# Nanobody replacements at a helical surface of an ACB domain

The nanobody covered a mostly helical surface of a eukaryotic ACB domain-containing protein, where exposed hydrophobic side chains lay among lysines and acidic residues, next to a loop bearing an isoleucine and a phenylalanine. All structures described here, and every gain, loss or lack of effect, were estimated by computation and not measured.

Target sequence: MVSQTEFEQAAATIKTITSGPTNEELLLLYSLYKQATVGDVNTDQPSIFNMKERAKWDAWKEKEGMSKEDAMEQYVALVNELVQKYKK

Starting nanobody: EVQLVESGGGLVQPGGSLTLSCAASGFTVSGNYMAWYRQAPGKKRELVAGITIRGRTDYMDSVKGRFTISRDNAKNSVYLQMNSLRAEDTAVYYCATVILRLEGGGINDFLLWGQGTLVTVSS

Structure prediction before any mutation:
Amino acid sequence: MVSQTEFEQAAATIKTITSGPTNEELLLLYSLYKQATVGDVNTDQPSIFNMKERAKWDAWKEKEGMSKEDAMEQYVALVNELVQKYKK
Amino acid sequence: EVQLVESGGGLVQPGGSLTLSCAASGFTVSGNYMAWYRQAPGKKRELVAGITIRGRTDYMDSVKGRFTISRDNAKNSVYLQMNSLRAEDTAVYYCATVILRLEGGGINDFLLWGQGTLVTVSS
């Protein structure tokens, strides 16, 4: 249902939000973007001592099994929600 | 604004116990990777313990079996239970998390630290 063009436009639109989204919202955006563009996680789980990479990887791992098509749809929906919620 | 505030440090004898607390505001501990670091005088800051979003824990070798990290989602807080304390555990202890921000052309990440709480184990 969501086209590649719609997905790419959503990715550009989210950059217009300068502030507002919570850490949880941003991790969700990150995870859906990775699942939509790459698919299931394809790297080893980072060490707990690599805290920044581990946090992002864990969020992406949560989306394992979701189709790229579904991740694109959820990403676009989330961007629309956040733009509406935080747009000035 | 996001913030971490550590407390519970103090002076304790070798073999003793101490519980450190970390109160978070501006985000939820349940939705984030949380960790304790420490920095002894003249040494680099080192990771002591971490707890993942799913609640899995891991520890540096020298504290494994003696320290326990935990969280209380209702109080939005993280704890470090320190048992069988030794002189080498003397350090300033910091609570930390990964924070994401929209900046410029994307999502950036950085470590957020608290102010630290001093633990002194006197021999």

Residues are numbered sequentially along each chain, not by an antibody scheme. In the starting model, CDR3 ran across target Asn23, Leu26 and Leu27 and reached Lys52 and Lys56. Side chains from CDR1, CDR3 and the framework surrounded target Met51, while CDR2 and the framework met the target loop at Ile48 and Phe49. Each round altered the working design, the best found up to that point, and was compared with it.

## The Ile48 loop, Met51 and the Asn23 helix of the target

In round 1, the CDR2 replacement D58P was predicted to be neutral. Proline rested against target Ile48, as the aspartate had. Binder Asn32 gained a hydrogen bond to target Glu24, and binder Arg54 added packing against target Glu62, but with no net advantage the starting design was retained.

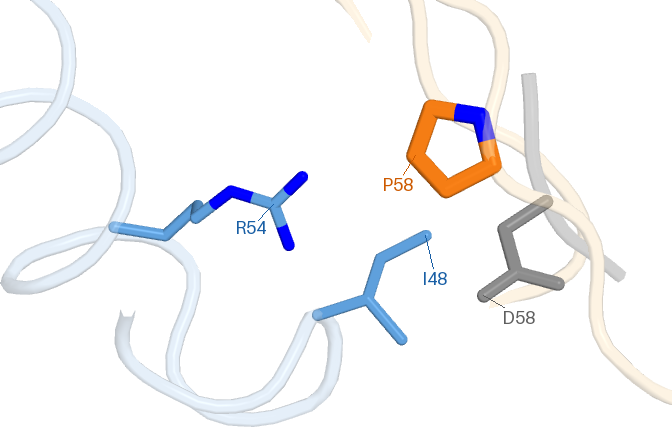
D58P beside target Ile48 and Arg54, with the old side chain in gray, the new one in orange and target residues in blue. The close-ups each come from a single predicted structure, whose polar contacts are dashed; the description keeps to bonds found in a majority of the models.

Round 2 combined Y33E and A35W in CDR1, G50W in CDR2 and L111W in CDR3, and ranked far worse. Binder Tyr33, Ala35 and Leu111 had all contacted target Met51, and Gly50 had grazed target Ile48. The variant could not be placed reliably on the target. Three tryptophans may have overcrowded this region, although no single replacement could be blamed.

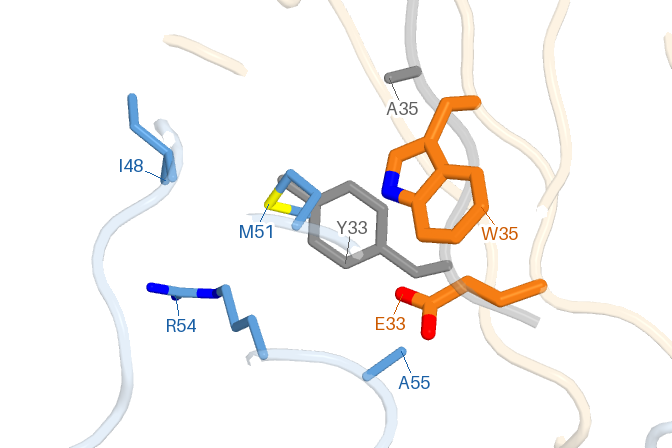
Y33E and A35W with target Ile48, Met51, Arg54 and Ala55.

L100S in CDR3, tested in round 3, was predicted to weaken binding. Leu100 had lain against target Leu26 and Leu27 while its backbone hydrogen-bonded to target Asn23. The serine variant gave no dependable model of the complex, but a small polar side chain would plausibly cover these leucines poorly.

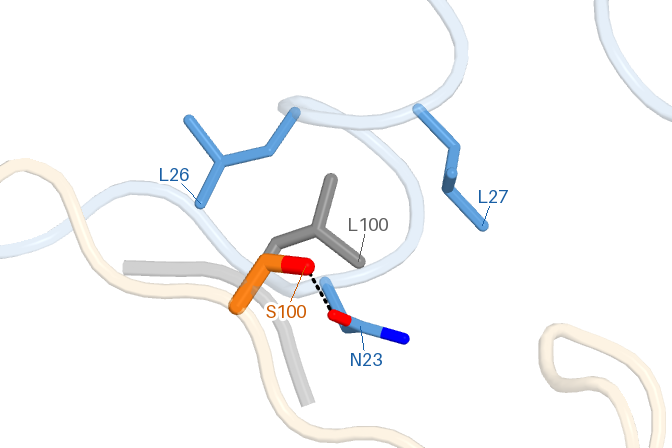
L100S with target Asn23, Leu26 and Leu27.

Round 4 returned to CDR2 with D58G, which ranked better and became the working design. Glycine kept only a marginal contact with target Ile48, so added packing did not explain the gain. Removing a charge beside a hydrophobic residue seemed insufficient too, since proline had done that without benefit. The absence of a side chain, or greater backbone freedom, may have mattered.

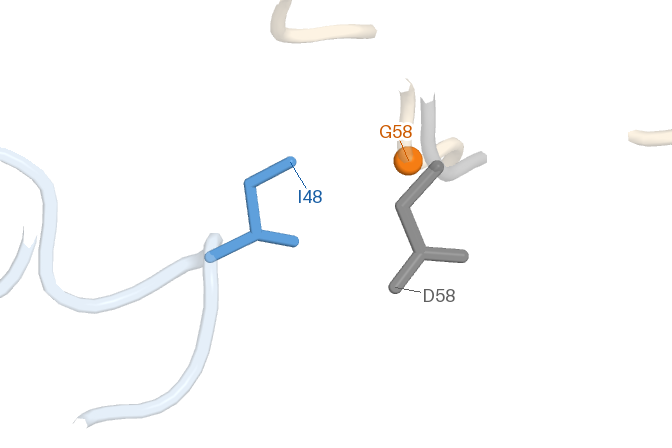
D58G beside target Ile48.

## CDR3 and the neighboring loops

In round 5, I99V in CDR3 scored level with the working design and was not kept. Both side chains only brushed target Asn23, consistent with a position where one methyl group contributed little to the interface.

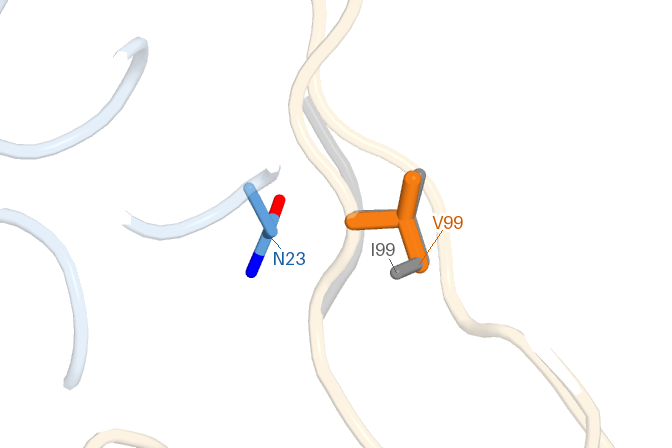
I99V beside target Asn23.

A96M, at the base of CDR3, was predicted to be strongly deleterious in round 6. Ala96 had made only glancing contact with target Met51, and the variant had no well-defined binding geometry. The alanine probably occupied a confined space, where a long side chain could disturb either the loop or its fit around Met51.

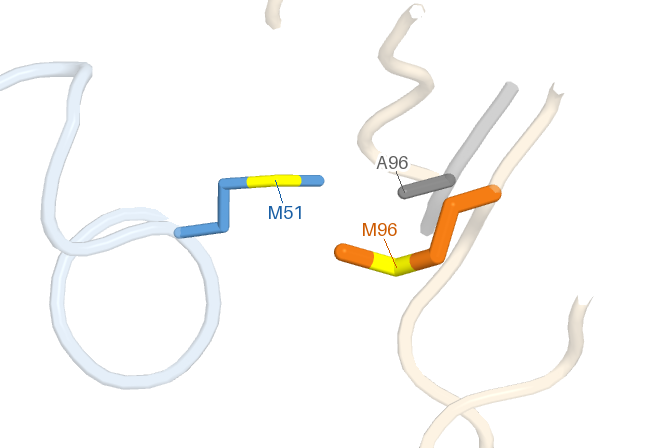
A96M beside target Met51.

Round 7 introduced N32I in CDR1, Y59A in CDR2, and V98F and D109Q in CDR3, giving a poorer predicted binder. Ile32 touched target Asn23 but lacked the hydrogen bonds that Asn32 had made to Asn23 and Glu24. Gln109 lost the salt bridge to target Lys56. Phe98 kept its backbone bond to target Asn23 but left Lys52, and binder Tyr37 and Leu111 came away from target Met51. Binder position 59 remained at the fringe of target Phe49. Any of these polar or packing losses could have contributed.

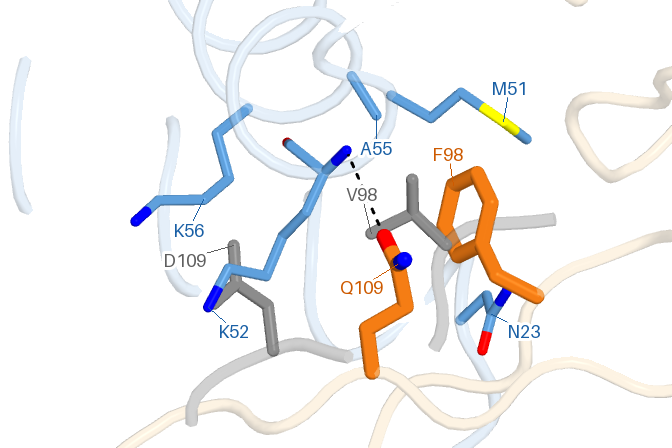
V98F and D109Q with target Asn23, Met51, Lys52, Ala55 and Lys56.

In round 8, R54Y in CDR2 together with V98Y, L102F and D109W in CDR3 scored below the working design. The salt bridges from binder Arg54 to target Glu62 and from binder Asp109 to target Lys56 both disappeared. Tyr98 no longer met target Ala55, whereas Phe102 preserved the leucine's contacts with target Ile14 and Leu26. Trp109 reached target Leu27, which binder Leu100 ceased to contact. Aromatic bulk appeared a poor exchange for paired charges, though the individual effects were not separated.

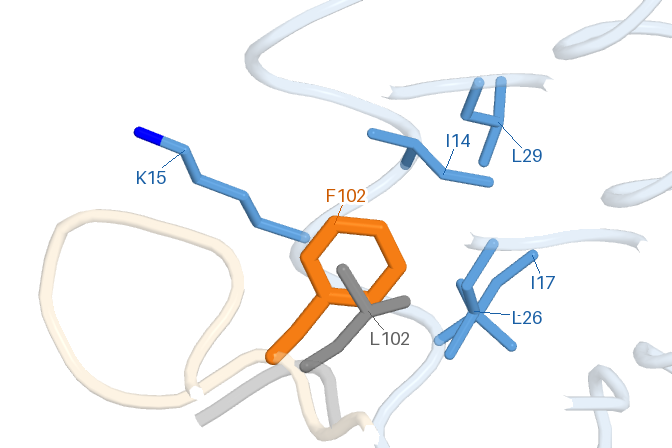
L102F with target Ile14, Lys15, Ile17, Leu26 and Leu29.

## The surroundings of target Ile48 and Met51

The CDR1 replacement Y33W ranked worse in round 9. Tryptophan covered the same target residues as tyrosine, namely Ile48, Met51, Arg54 and Ala55, but lost the hydrogen bond to the Ile48 backbone. That loss need not have been the cause, since the larger ring may simply have fitted the space less well.

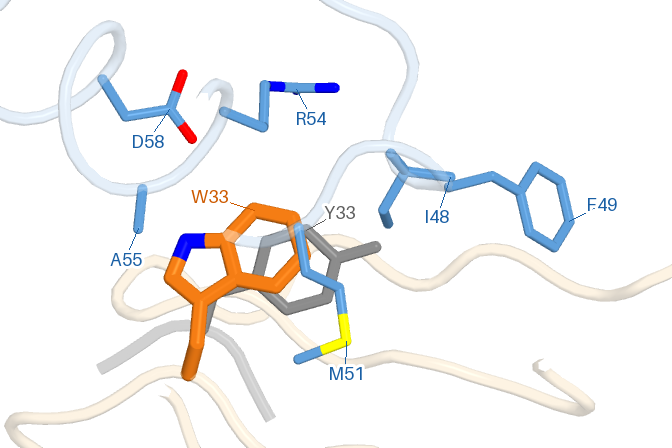
Y33W with target Ile48, Phe49, Met51, Arg54, Ala55 and Asp58.

Round 10 tested T97M in CDR3, which was predicted to be neutral and was not adopted. Threonine had skimmed target Met51, and methionine made similarly faint contact with Met51 and Asn23. Binder Arg56 was no longer close to the like-charged target Arg54, but this brought no evident benefit.

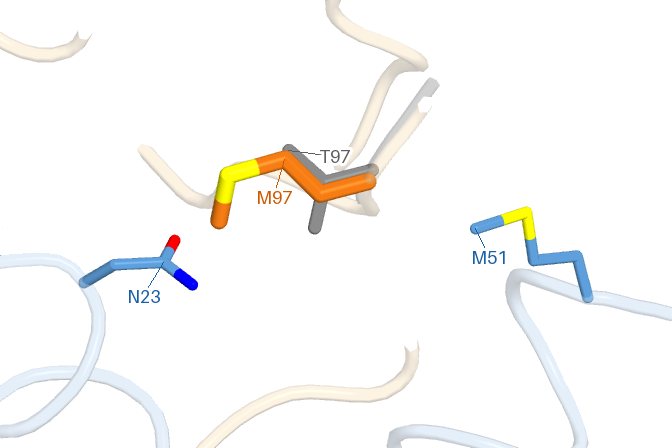
T97M with target Asn23 and Met51.

In round 11, T52S in CDR2 was predicted to weaken binding. Thr52 had packed against target Ile48, whereas serine scarcely reached target Ile48 and Asp58. Binder Asp109 also lost its packing against target Lys56. The threonine methyl group, which serine lacks, probably supplied useful hydrophobic contact with the loop.

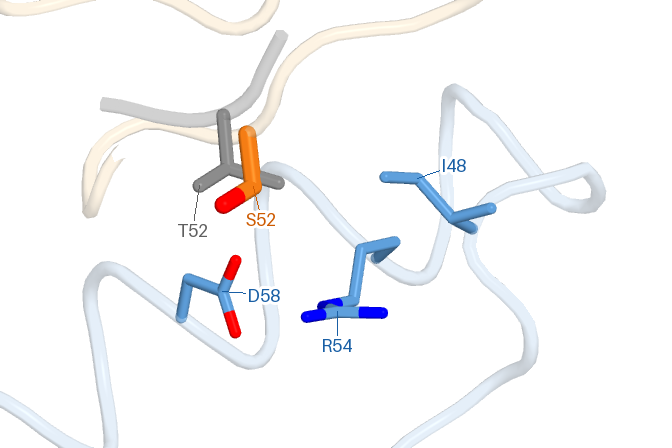
T52S with target Ile48, Arg54 and Asp58.

Round 12 combined N32H and A35Y in CDR1, I53V in CDR2 and R101T in CDR3, and ranked about the same, leaving the working design unchanged. Tyr35 retained the alanine's contact with target Met51, extended to Ile48 and hydrogen-bonded to its backbone. Binder Tyr33 gave up Ile48 and bonded to target Asp58 instead. His32 lacked the asparagine's hydrogen bonds and binder Thr28 lost its bond to target Glu24, while the backbone of binder Gly31 gained one to target Asn23. Binder positions 53 and 101 stayed peripheral. Gains and losses may have cancelled, and a large residue at position 35 was tolerated in this combination.

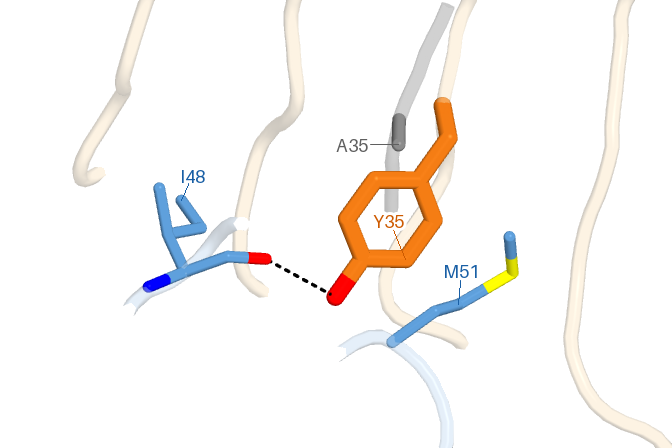
A35Y with target Ile48 and Met51.

In round 13, Y33S in CDR1, the CDR2 reversion G58D, and A96G and L102H in CDR3 scored far below the working design. No reliable complex emerged. The set removed the Tyr33 ring, undid the favorable glycine at position 58, trimmed the residue near target Met51, and put a polar side chain where Leu102 had met target Ile14 and Leu26. The share of each replacement was unresolved.

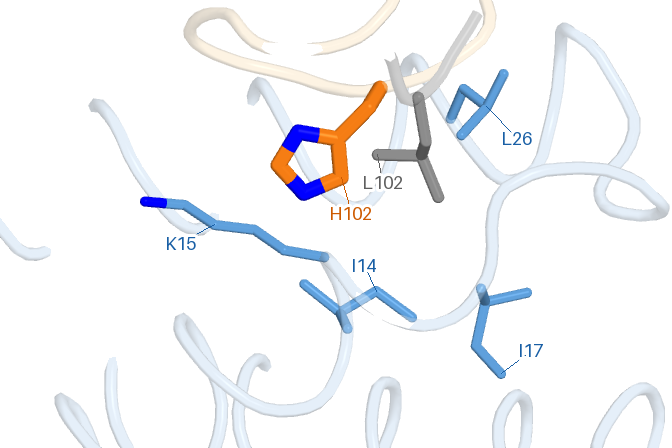
L102H with target Ile14, Lys15, Ile17 and Leu26.

Y33A alone, in round 14, was predicted to be neutral and was not carried forward. Alanine lost the hydrogen bond to the target Ile48 backbone and kept only slight contact with Met51 and Ala55. Despite its extensive contacts, the tyrosine therefore appeared dispensable. This supported excess bulk, more than the missing hydrogen bond, as the explanation for the tryptophan result.

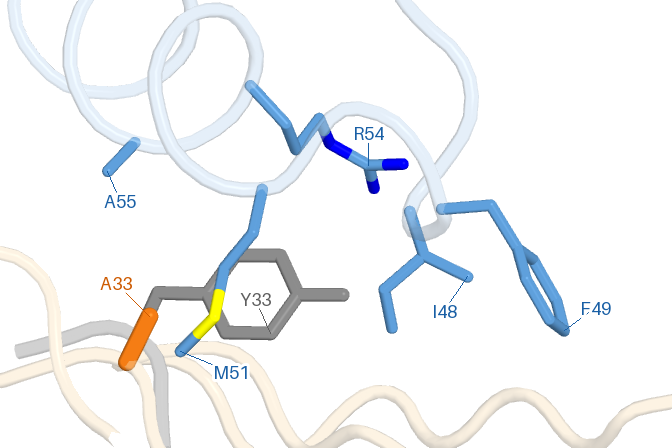
Y33A with target Ile48, Phe49, Met51, Arg54 and Ala55.

## Charged residues around the rim

In round 15, D109N in CDR3 gave a poorer predicted binder. Asparagine still lay against target Lys52 and Lys56, added a hydrogen bond to the Lys52 backbone and removed a like-charge approach to target Glu53. It could not, however, form the salt bridge with Lys56. Because aspartate and asparagine are nearly the same size, the result pointed to the charge itself, in keeping with the poorer combinations containing Gln109 or Trp109.

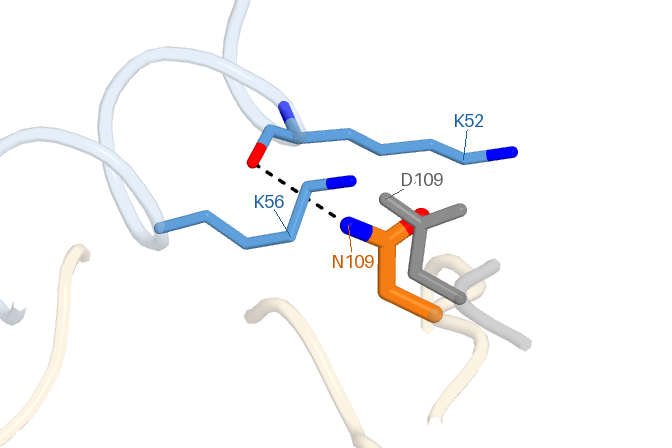
D109N with target Lys52 and Lys56.

Round 16 brought together G31T and Y33D in CDR1 with R101E and G104D in CDR3, and was predicted to strengthen binding. All four entered the working design. Gly31 had only skirted target Leu27, whereas Thr31 packed against target Glu24. Asp33 retained contact with target Ala55 but shed the tyrosine's other interactions and sat near the like-charged target Asp58. Glu101 remained at the edge of target Leu26, and Asp104 came just within reach of target Lys15.

Elsewhere, binder Asn32 and Leu100 gained packing against target Asn23, as did framework Leu47 against target Met51. Hydrogen bonds from binder Thr28 to target Glu24 and from binder Asn32 to target Asn23 were lost, along with the packing of binder Asp109 against target Lys56. The new packing, or added negative charge near Lys15, may have helped, but no replacement could be credited individually.

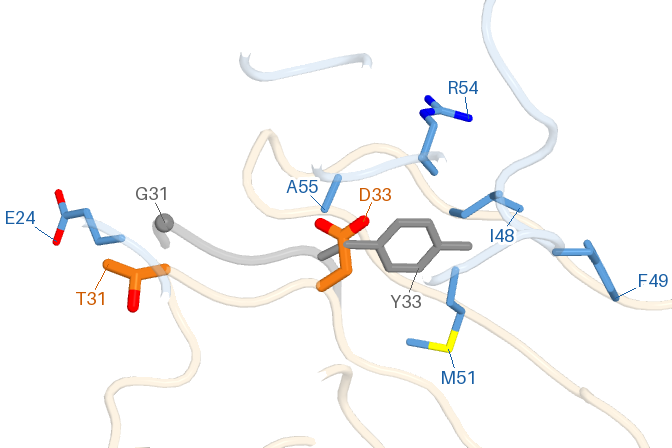
Y33D and G31T with target Glu24, Ile48, Phe49, Met51, Arg54 and Ala55.

In round 17, G106K in CDR3 was predicted to be beneficial and was retained. Neither glycine nor lysine made a persistent contact with the target, so contacts did not explain the result. An effect on loop conformation or overall charge was possible.

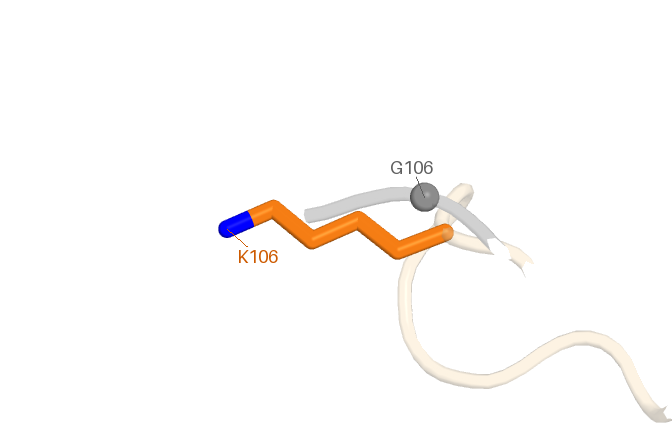
G106K, with no target residue near enough to be drawn.

## The interface as a whole

The design from round 17 was the best overall and ranked far better than the starting nanobody. It carried G31T, Y33D, D58G, R101E, G104D and G106K, and its interface was predicted with confidence.

Final nanobody: EVQLVESGGGLVQPGGSLTLSCAASGFTVSTNDMAWYRQAPGKKRELVAGITIRGRTGYMDSVKGRFTISRDNAKNSVYLQMNSLRAEDTAVYYCATVILELEDGKINDFLLWGQGTLVTVSS

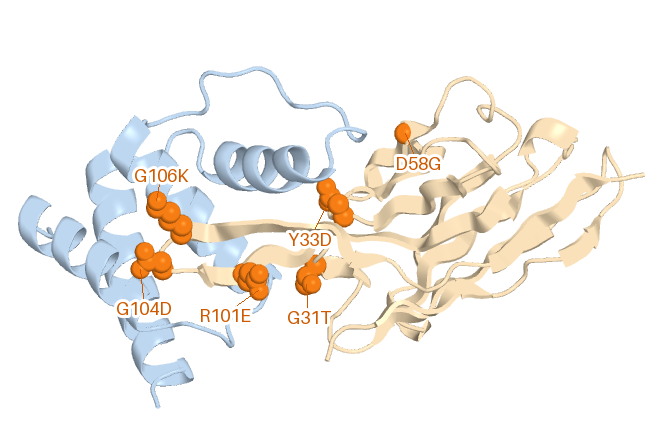
The final complex, with the target in pale blue, the binder in pale orange and side chains that differ from the start as orange spheres.

The predictions favored a binder that covered the target's hydrophobic patches while preserving its charge pairs. In CDR3, aliphatic Leu100, Leu102 and Ile107 together covered target Ile14, Ile17, Leu26, Leu27 and Tyr30, and the backbones of binder Val98 and Leu100 bonded to target Asn23. Binder Ala35, Tyr37, Leu47 and Val98 surrounded target Met51, while Thr52 met target Ile48, and Leu47 and Met60 met target Phe49. An acidic residue at binder position 109 paired with target Lys56, and a basic one at position 54 with target Glu62. Single replacements directly supported Leu100, Thr52 and Asp109, as well as glycine at position 58 and lysine at 106. The other assignments rested on modelled contacts or combined replacements.

The predictions disfavored serine at binder position 52 or 100, loss of the negative charge at 109, a long side chain at 96 and tryptophan at 33, as well as the sets that introduced several aromatic residues at once. Position 33 did not need its ring, and positions 97 and 99 tolerated the replacements tried without gaining from them.